# Tuning a minibinder against a Chlamydiota DUF6314 protein

The target is a DUF6314 domain-containing protein from Chlamydiota, and the sequence used here may be just one domain of it.

Target sequence: MDAKSINLLKEEKKQILLSAWNRLAKIQQLTCSTKSKELTRKGKALVSVIKEEANVLVFHEKGSWSGKQEMNFTNVFRWTLDLNAGVISLEHLRYGSPVFLVNLVPLSNHLLVSLQPHICRRDAYAGKMHLKSDGFHLHWSIVGPKKNEEIDSYYFF

The site is mostly a surface of beta strands and their connecting loops, together with the target's N-terminal segment. The minibinder has 65 residues and faces it with several strands and a helix.

Starting binder: MKEKRYTLEFNVDGEKYVLDAIELPDDDKVIIVQGGDYEVPLTKQQFKALKKMLNLNVKIKEKEE

The two are predicted to dock like this:
């Protein structure tokens, strides 16, 4: 077996987190798609990144979903870097009220994952961030009693 | 023996990785282990989401005593 160990050294984890953070700071836009049993949707958004603190970025996303009828959307996300805890935290800001989603931890040189998925009602949301040369890919797998869905968001500079 | 230990395999960009897991059937929980220690307890629903996200393939390690 030539599978890689996930026992990253503390310094390796720090470098992966900083690499992800540097990408987050430069994002300008995203494209996205959702897949469910009966429906696939595609969307795109402009992303305004506001630096609230050296370790806190707020993403204001404004875009639309394509389909039979175009639907506009907005999202506000707060990203927090915590090198001591070894995570990047993600929160959804709903009318200014933070809702914790996940902590992303390094698993490889280009992958951060939520080892503890977010629970919303009866659904679990597992997220992973794949680092790319021009941004990152954020994937969500959503599983619940009546849900089996995926959201793929490609954030880029 | 109350617990079962697993090796979970997944692939990222053609590279194979592993995570360790401990199933606690009495508690209806799965503990994901990073670095050989207990780290992240999951409900069955959370584990299903993680398994889907990483496309985990379960292998069974030898029993722990």
């Amino acid at each position: 077996m030539d599978a890689k160990s996930i026992n990253l050294l503390k310094e390796e984890k720090k470098q992966i987190l900083l690499s992800a953070w540097n990408r987050l700071a430069k994002i300008q836009q995203l494209t996205c798609s959702t897949k469910s049993k009966e429906l696939t949707r595609k969307g795109k958004a402009l992303v305004s990144v506001i630096k609230e603190e050296a370790n806190v970025l707020v993403f204001h996303e404004k875009g639309s979903w394509s389909g039979k009828q175009e639907m506009n959307f907005t999202n506000v996300f707060r990203w927090t870097l915590d090198l001591n805890a070894g995570v990047i935290s993600l929160e959804h800001l709903r009318y200014g009220s933070p809702v914790f989603l996940v902590n992303l931890v390094p698993l490889s040189n280009h992958l951060l994952v939520s080892l503890q998925p977010h629970i919303c009602r009866r659904d679990a949301y597992a997220g992973k961030m794949h680092l790319k040369s021009d941004g990152f890919h954020l994937h969500w797998s959503i599983v619940g009693p009546k849900k089996n869905e995926e959201i793929d968001s490609y954030y880029f500079f | 023996m109350k617990e079962k230990r697993y090796t979970l395999e997944f692939n990222v960009d053609g590279e194979k990785y592993v995570l360790d897991a401990i199933e606690l059937p009495d508690d209806d929980k799965v503990i994901i282990v990073q670095g050989g220690d207990y780290e992240v307890p999951l409900t069955k629903q959370q584990f299903k989401a993680l398994k889907k996200m990483l496309n985990l393939n379960v292998k069974i390690k030898e029993k722990e005593e």

All structures and outcomes here come from computational prediction, with no experimental check. Each mutant is made from the running best, initially the starting binder, and compared with it.

## Glu9 to Tyr

Tyrosine at binder position 9 is predicted to be tolerated, with little change. Glu9, in the first strand, has no steady target contact. The new ring rests against the target's Ala3 without evident benefit, so the glutamate stays.

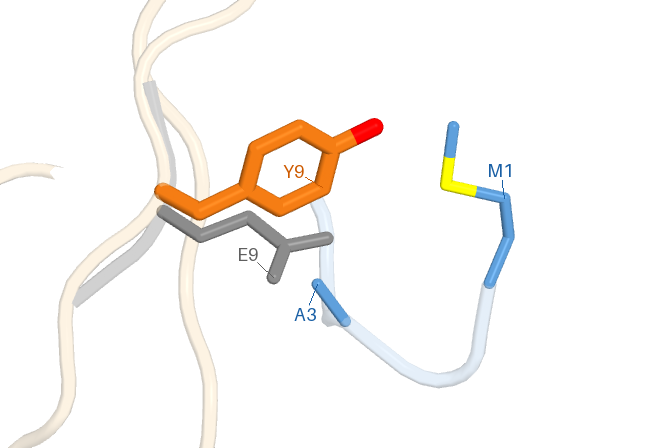
Glu9 to Tyr beside the target's Met1 and Ala3, with the old side chain gray, the new one orange and target residues blue. Each close-up shows one of several predicted models, with close polar atoms joined by dashes; the text goes by what most predictions agree on, which may be fewer bonds.

## Asp13 to Glu

Lengthening this loop residue is predicted to be neutral. Asp13 has no lasting contact, and glutamate only grazes the target's Lys132. The mutation is not kept.

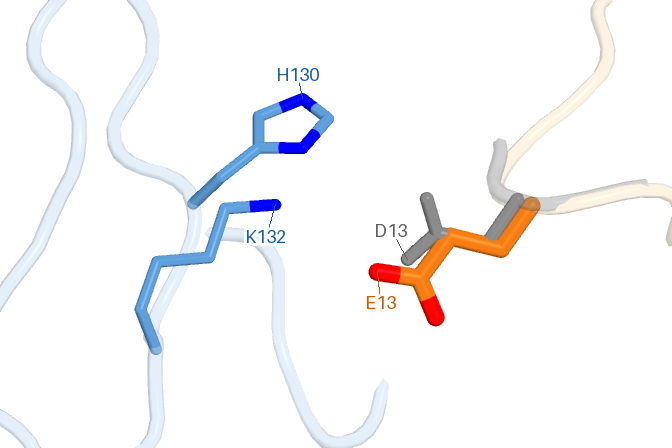
Asp13 to Glu near the target's His130 and Lys132.

## Ala49 to Val

The prediction is that valine is tolerated in the binder's helix, though it earns no place in the running best. Ala49 sits against the target's Pro117, Ala124 and Val143, and valine also reaches Ala126 and Ser141. There seems to be room for a slightly larger nonpolar group.

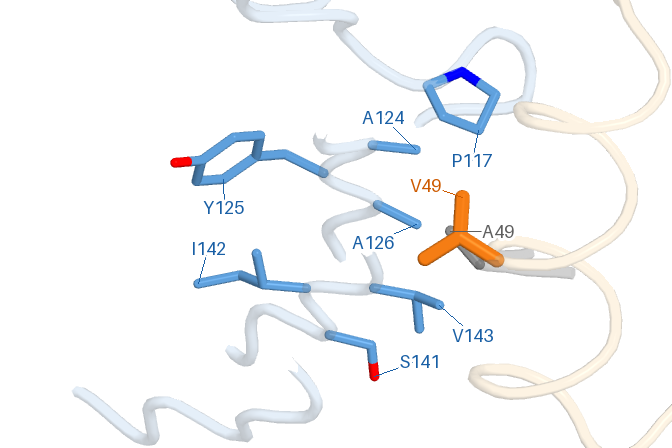
Ala49 to Val among the target's Pro117, Ala124, Ala126, Ser141 and Val143.

## Phe10 to His

This first-strand mutation is predicted to be damaging. Phe10 lies against the target's Leu107, whereas histidine merely brushes Leu111 and Lys128. A smaller, polar ring probably suits these leucines less well.

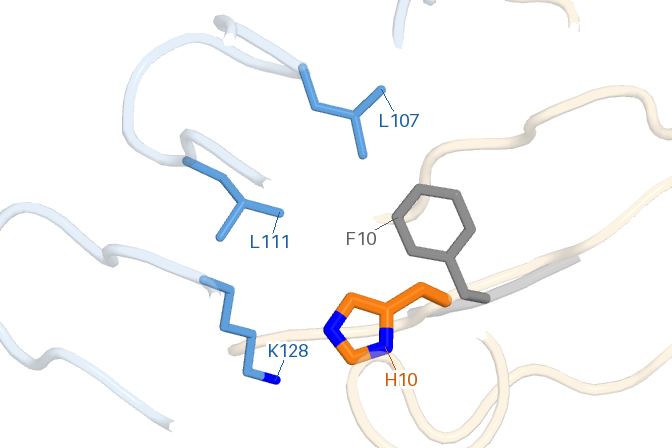
Phe10 to His with the target's Leu107, Leu111 and Lys128.

## Glu15 to Ile

Isoleucine is predicted to be tolerated in the second strand, without any gain. It gives up Glu15's salt bridge to the target's Lys4, suggesting that this charge pair contributes little. Glu15 remains.

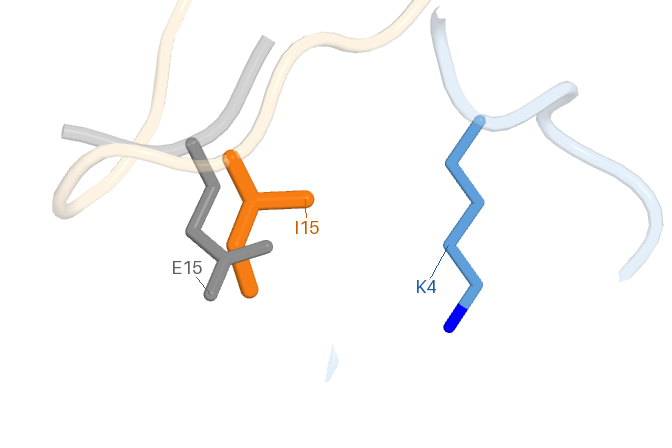
Glu15 to Ile beside the target's Lys4.

## Ala49 to Asn

Asparagine here is predicted to be severely damaging. The mutant has no reliable docked arrangement, so its contacts cannot be read. Since valine fits, a likely cause is the polar amide, poorly matched to the target's Pro117, Ala124 and Val143.

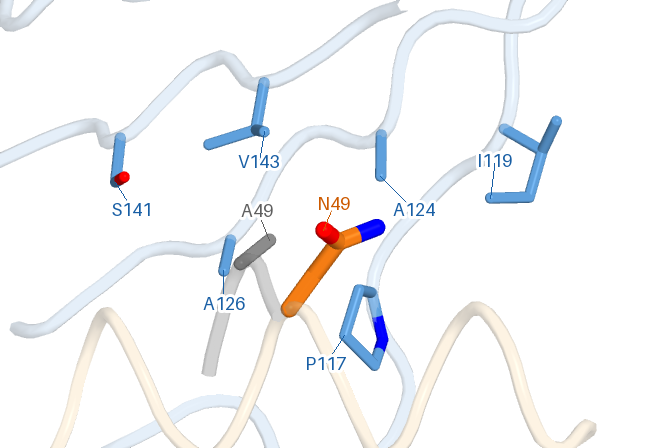
Ala49 to Asn with the target's Pro117, Ala124 and Val143.

## Gln46 to Arg

Putting arginine at this helix position is predicted to be damaging. Like glutamine, it hydrogen bonds to the backbone of the target's Pro117 and lies against Pro117 and Ile119. It also reaches the target's Gln116, while the binder's Pro41 loses its backbone hydrogen bond to that residue. The longer side chain may disturb its neighbors.

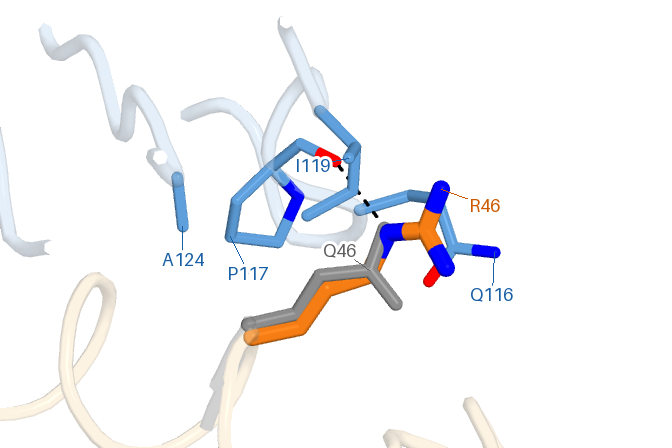
Gln46 to Arg by the target's Gln116, Pro117 and Ile119.

## Val18 to Leu

This second-strand swap is predicted to make no real difference. Valine skims the target's Ala3, Lys4 and Ile6, while leucine settles against Ala3. The running best keeps valine.

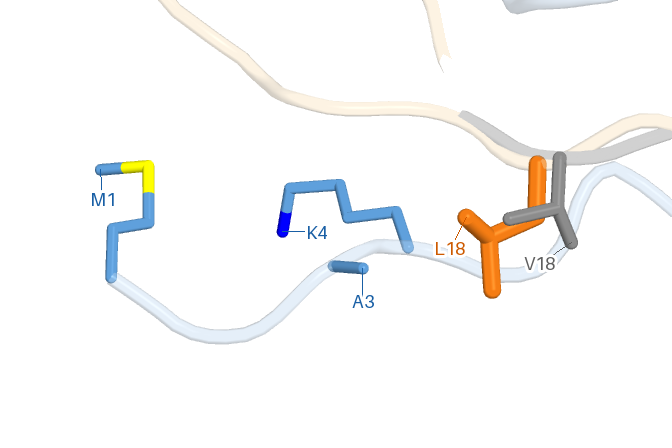
Val18 to Leu near the target's Met1, Ala3 and Lys4.

## Asn11 to Glu

Glutamate in the first strand is predicted to be advantageous, and this mutant becomes the running best. Neither residue has a steady target contact, so the effect looks indirect. The binder's Asp13 now meets the target's His130 and forms a salt bridge with Lys132, while the binder's Tyr17 hydrogen bonds to the target's Ser108. Some packing by the binder's Leu42 and Ala49 is lost.

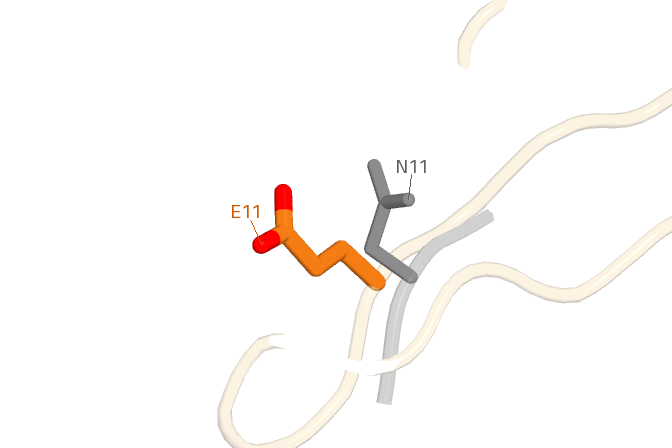
Asn11 to Glu, with no target residue close enough to draw.

## Met53 to Val

At this helix position, valine is predicted to be damaging. It retains methionine's contacts with the target's Ala126, Gly127, Lys128 and His139, and adds backbone hydrogen bonds to Lys128 and Ser141. Those contacts do not explain the decline, but valine's branching near the backbone may sit poorly in this part of the helix.

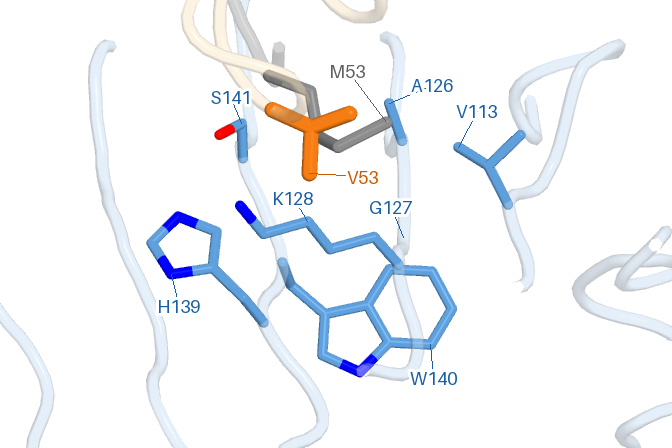
Met53 to Val against the target's Ala126, Gly127, Lys128, His139 and Ser141.

## Leu54 to Arg

A damaging effect is predicted for arginine one residue further along. Leu54 touches the target's Val113, but arginine hydrogen bonds to Asn148 instead, its backbone bonds to Ser141, and the binder shifts. These polar contacts apparently do not make up for the lost nonpolar fit.

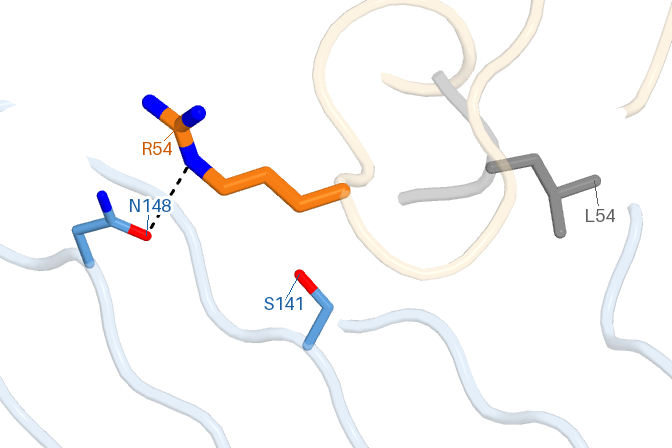
Leu54 to Arg near the target's Ser141 and Asn148, with the old binder laid onto the new pose.

## Phe10 to Met

Methionine is predicted to be strongly damaging. In the running best, Phe10 rests on the target's Leu111. Methionine contacts Ile6 and Leu107 instead, and the binder's Asp13 loses the target's His130 and Lys132. Being nonpolar seems insufficient here, and the ring's shape may matter.

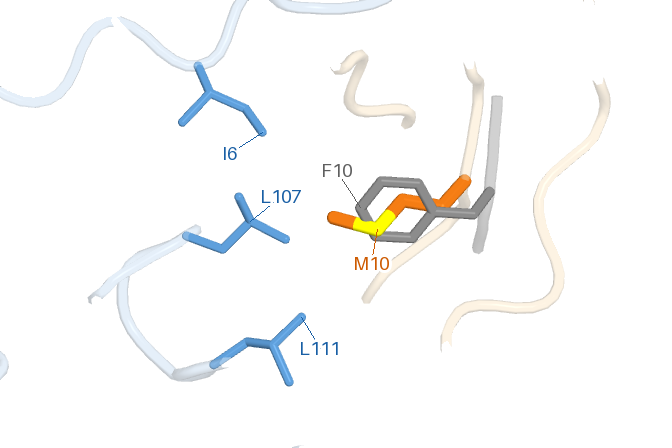
Phe10 to Met among the target's Ile6, Leu107 and Leu111.

## Tyr17 to Leu

This second-strand mutation is predicted to be highly advantageous and joins Glu11 in the running best. Tyrosine lies against the target's Ile6, Ser108 and Leu111 and hydrogen bonds to Ser108, whereas leucine only skims the surface.

The gain may come from removing bulk and letting the binder settle differently. Its Asp37 gains a salt bridge to the target's Lys13, and its Tyr38 reaches the target's Val105. Binder Asp13 loses its salt bridge but now hydrogen bonds to the target's His130.

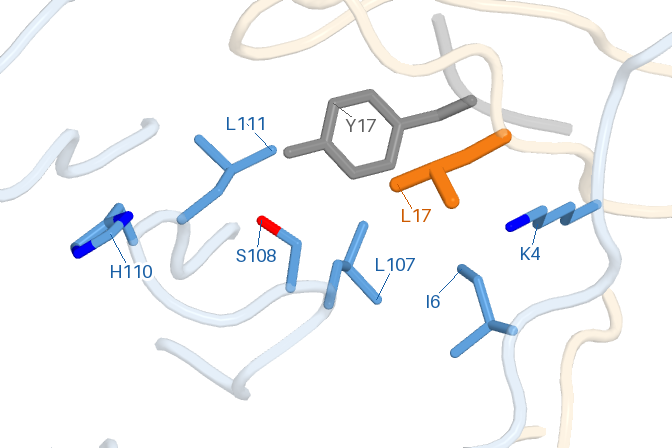
Tyr17 to Leu near the target's Lys4, Ile6, Leu107, Ser108 and Leu111.

## Val12 to Asp

Aspartate in the first strand is predicted to be damaging. It keeps valine's contact with the target's Leu111 and adds a hydrogen bond to His130, but the binder's Tyr38 loses the target's Pro106 and Leu107. Placing a charge against leucine probably costs more than the new bond returns.

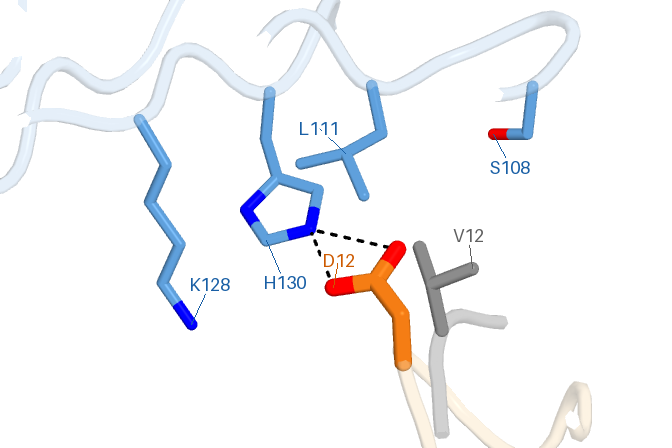
Val12 to Asp by the target's Leu111 and His130.

## Leu42 to Asn

In the fourth strand, this change is predicted to be damaging. Leucine nestles against the target's Gln116 and Pro117. Asparagine trades that for a hydrogen bond to the backbone of Leu115, and the binder's Asp37 and Tyr38 lose the target's Lys13. Nonpolar packing appears more useful here.

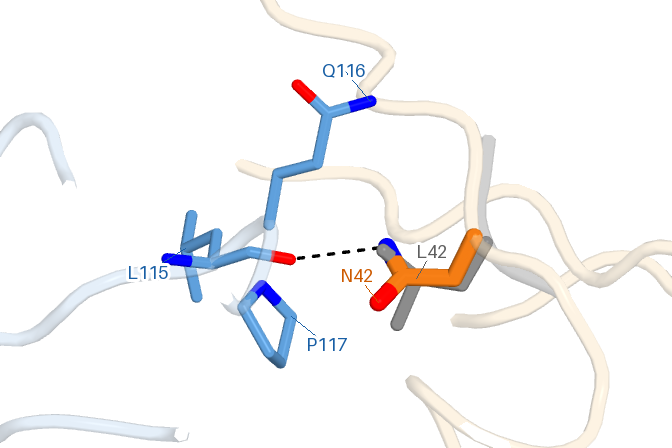
Leu42 to Asn with the target's Leu115, Gln116 and Pro117.

## Gln45 to Tyr

Tyrosine at this helix position is predicted to be damaging. Gln45 touches the target's Val143 and hydrogen bonds to the backbone of Arg122. The ring spreads over Val143, Gly144 and Pro145 but drops that bond, which may help position the helix. The binder's Tyr38 also loses contacts.

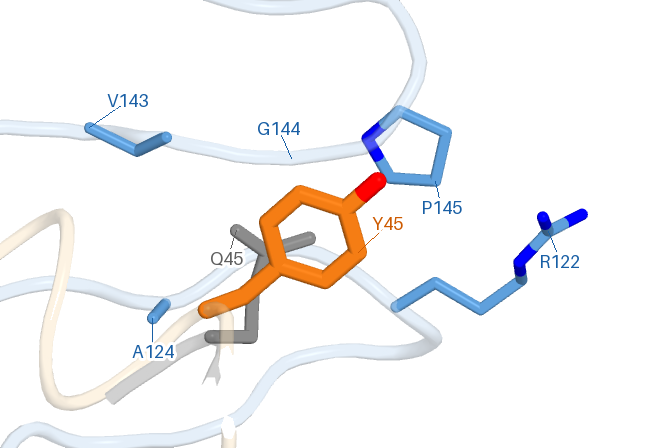
Gln45 to Tyr near the target's Arg122, Val143, Gly144 and Pro145.

## Met53 to Phe

The prediction for phenylalanine is severely damaging. It still covers the target's Ala126, Gly127 and Lys128 and reaches His139 and Ser141, but loses Val113 and the backbone hydrogen bond to Lys128. The binder shifts, and its Lys16 and Val18 lose their backbone pairing with the target's Lys4. A rigid ring seems too bulky for this spot.

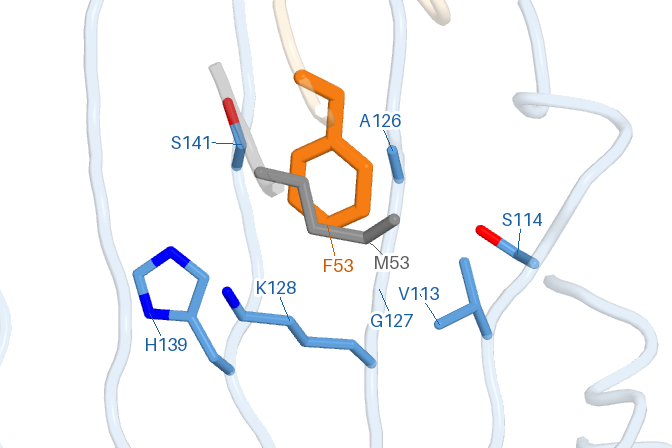
Met53 to Phe with the target's Val113, Ala126, Gly127, Lys128, His139 and Ser141.

## Met53 to Ala

Alanine is predicted to be tolerated, with no clear gain, so Met53 stays. Its side chain touches only the target's Ala126, while its backbone bonds to Lys128 and Ser141, and the binder's Leu54 takes over the contact with the target's Val113. Given the valine and phenylalanine results, avoiding an awkward shape seems more important than filling the space.

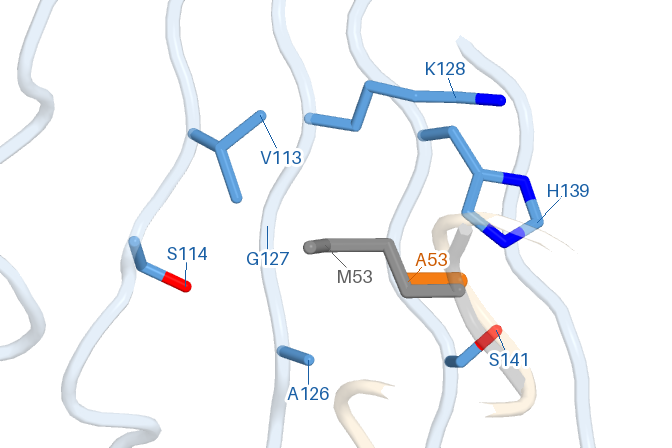
Met53 to Ala with the target's Val113, Ala126, Lys128 and Ser141.

## Phe10 to Ile

Isoleucine is predicted to be very damaging. Phe10 now lies against the target's Ile6, a contact that isoleucine loses while just grazing Leu107. The binder's Leu19 also loses that contact with Ile6. Together with histidine and methionine, this suggests a need for a large, nonpolar ring.

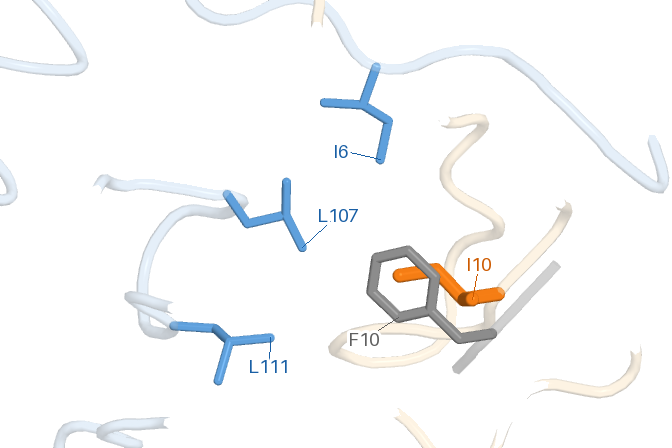
Phe10 to Ile among the target's Ile6, Leu107 and Leu111.

## What this target wants from a binder

The best design overall carries Asn11 to Glu and Tyr17 to Leu. It is predicted to be much better than the starting binder, with a confidently modelled interface.

Final binder: MKEKRYTLEFEVDGEKLVLDAIELPDDDKVIIVQGGDYEVPLTKQQFKALKKMLNLNVKIKEKEE

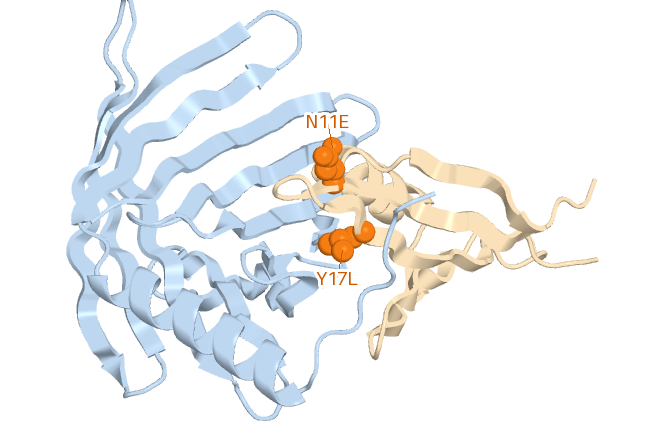
The final complex, with the target pale blue, the binder pale orange and the side chains that differ from the start as orange spheres.

On the binder's first two strands, the predictions favor phenylalanine at 10 and nonpolar valine at 12, facing the target's Ile6 and Leu111. They prefer leucine to tyrosine at 17 and glutamate to asparagine at 11, both apparently for indirect reasons. The backbones of binder Lys16 and Val18 pair with the target's Lys4, while the side chains at binder positions 9, 13, 15 and 18 accept the changes tried.

Further along, the binder's Asp37 and Tyr38 engage the target's Lys13, and Tyr38 also covers Val105 to Leu107 and Leu115, though neither binder residue is mutated here. Leucine is favored at 42, against the target's Gln116 and Pro117.

In the helix, the predictions favor glutamines at 45 and 46 for hydrogen bonds to the target's backbone, a small nonpolar residue at 49, methionine or alanine at 53, and leucine at 54. They argue against polar or charged replacements at 10, 12, 42, 49 and 54, non-aromatic ones at 10, tyrosine at 45, arginine at 46, and valine or phenylalanine at 53.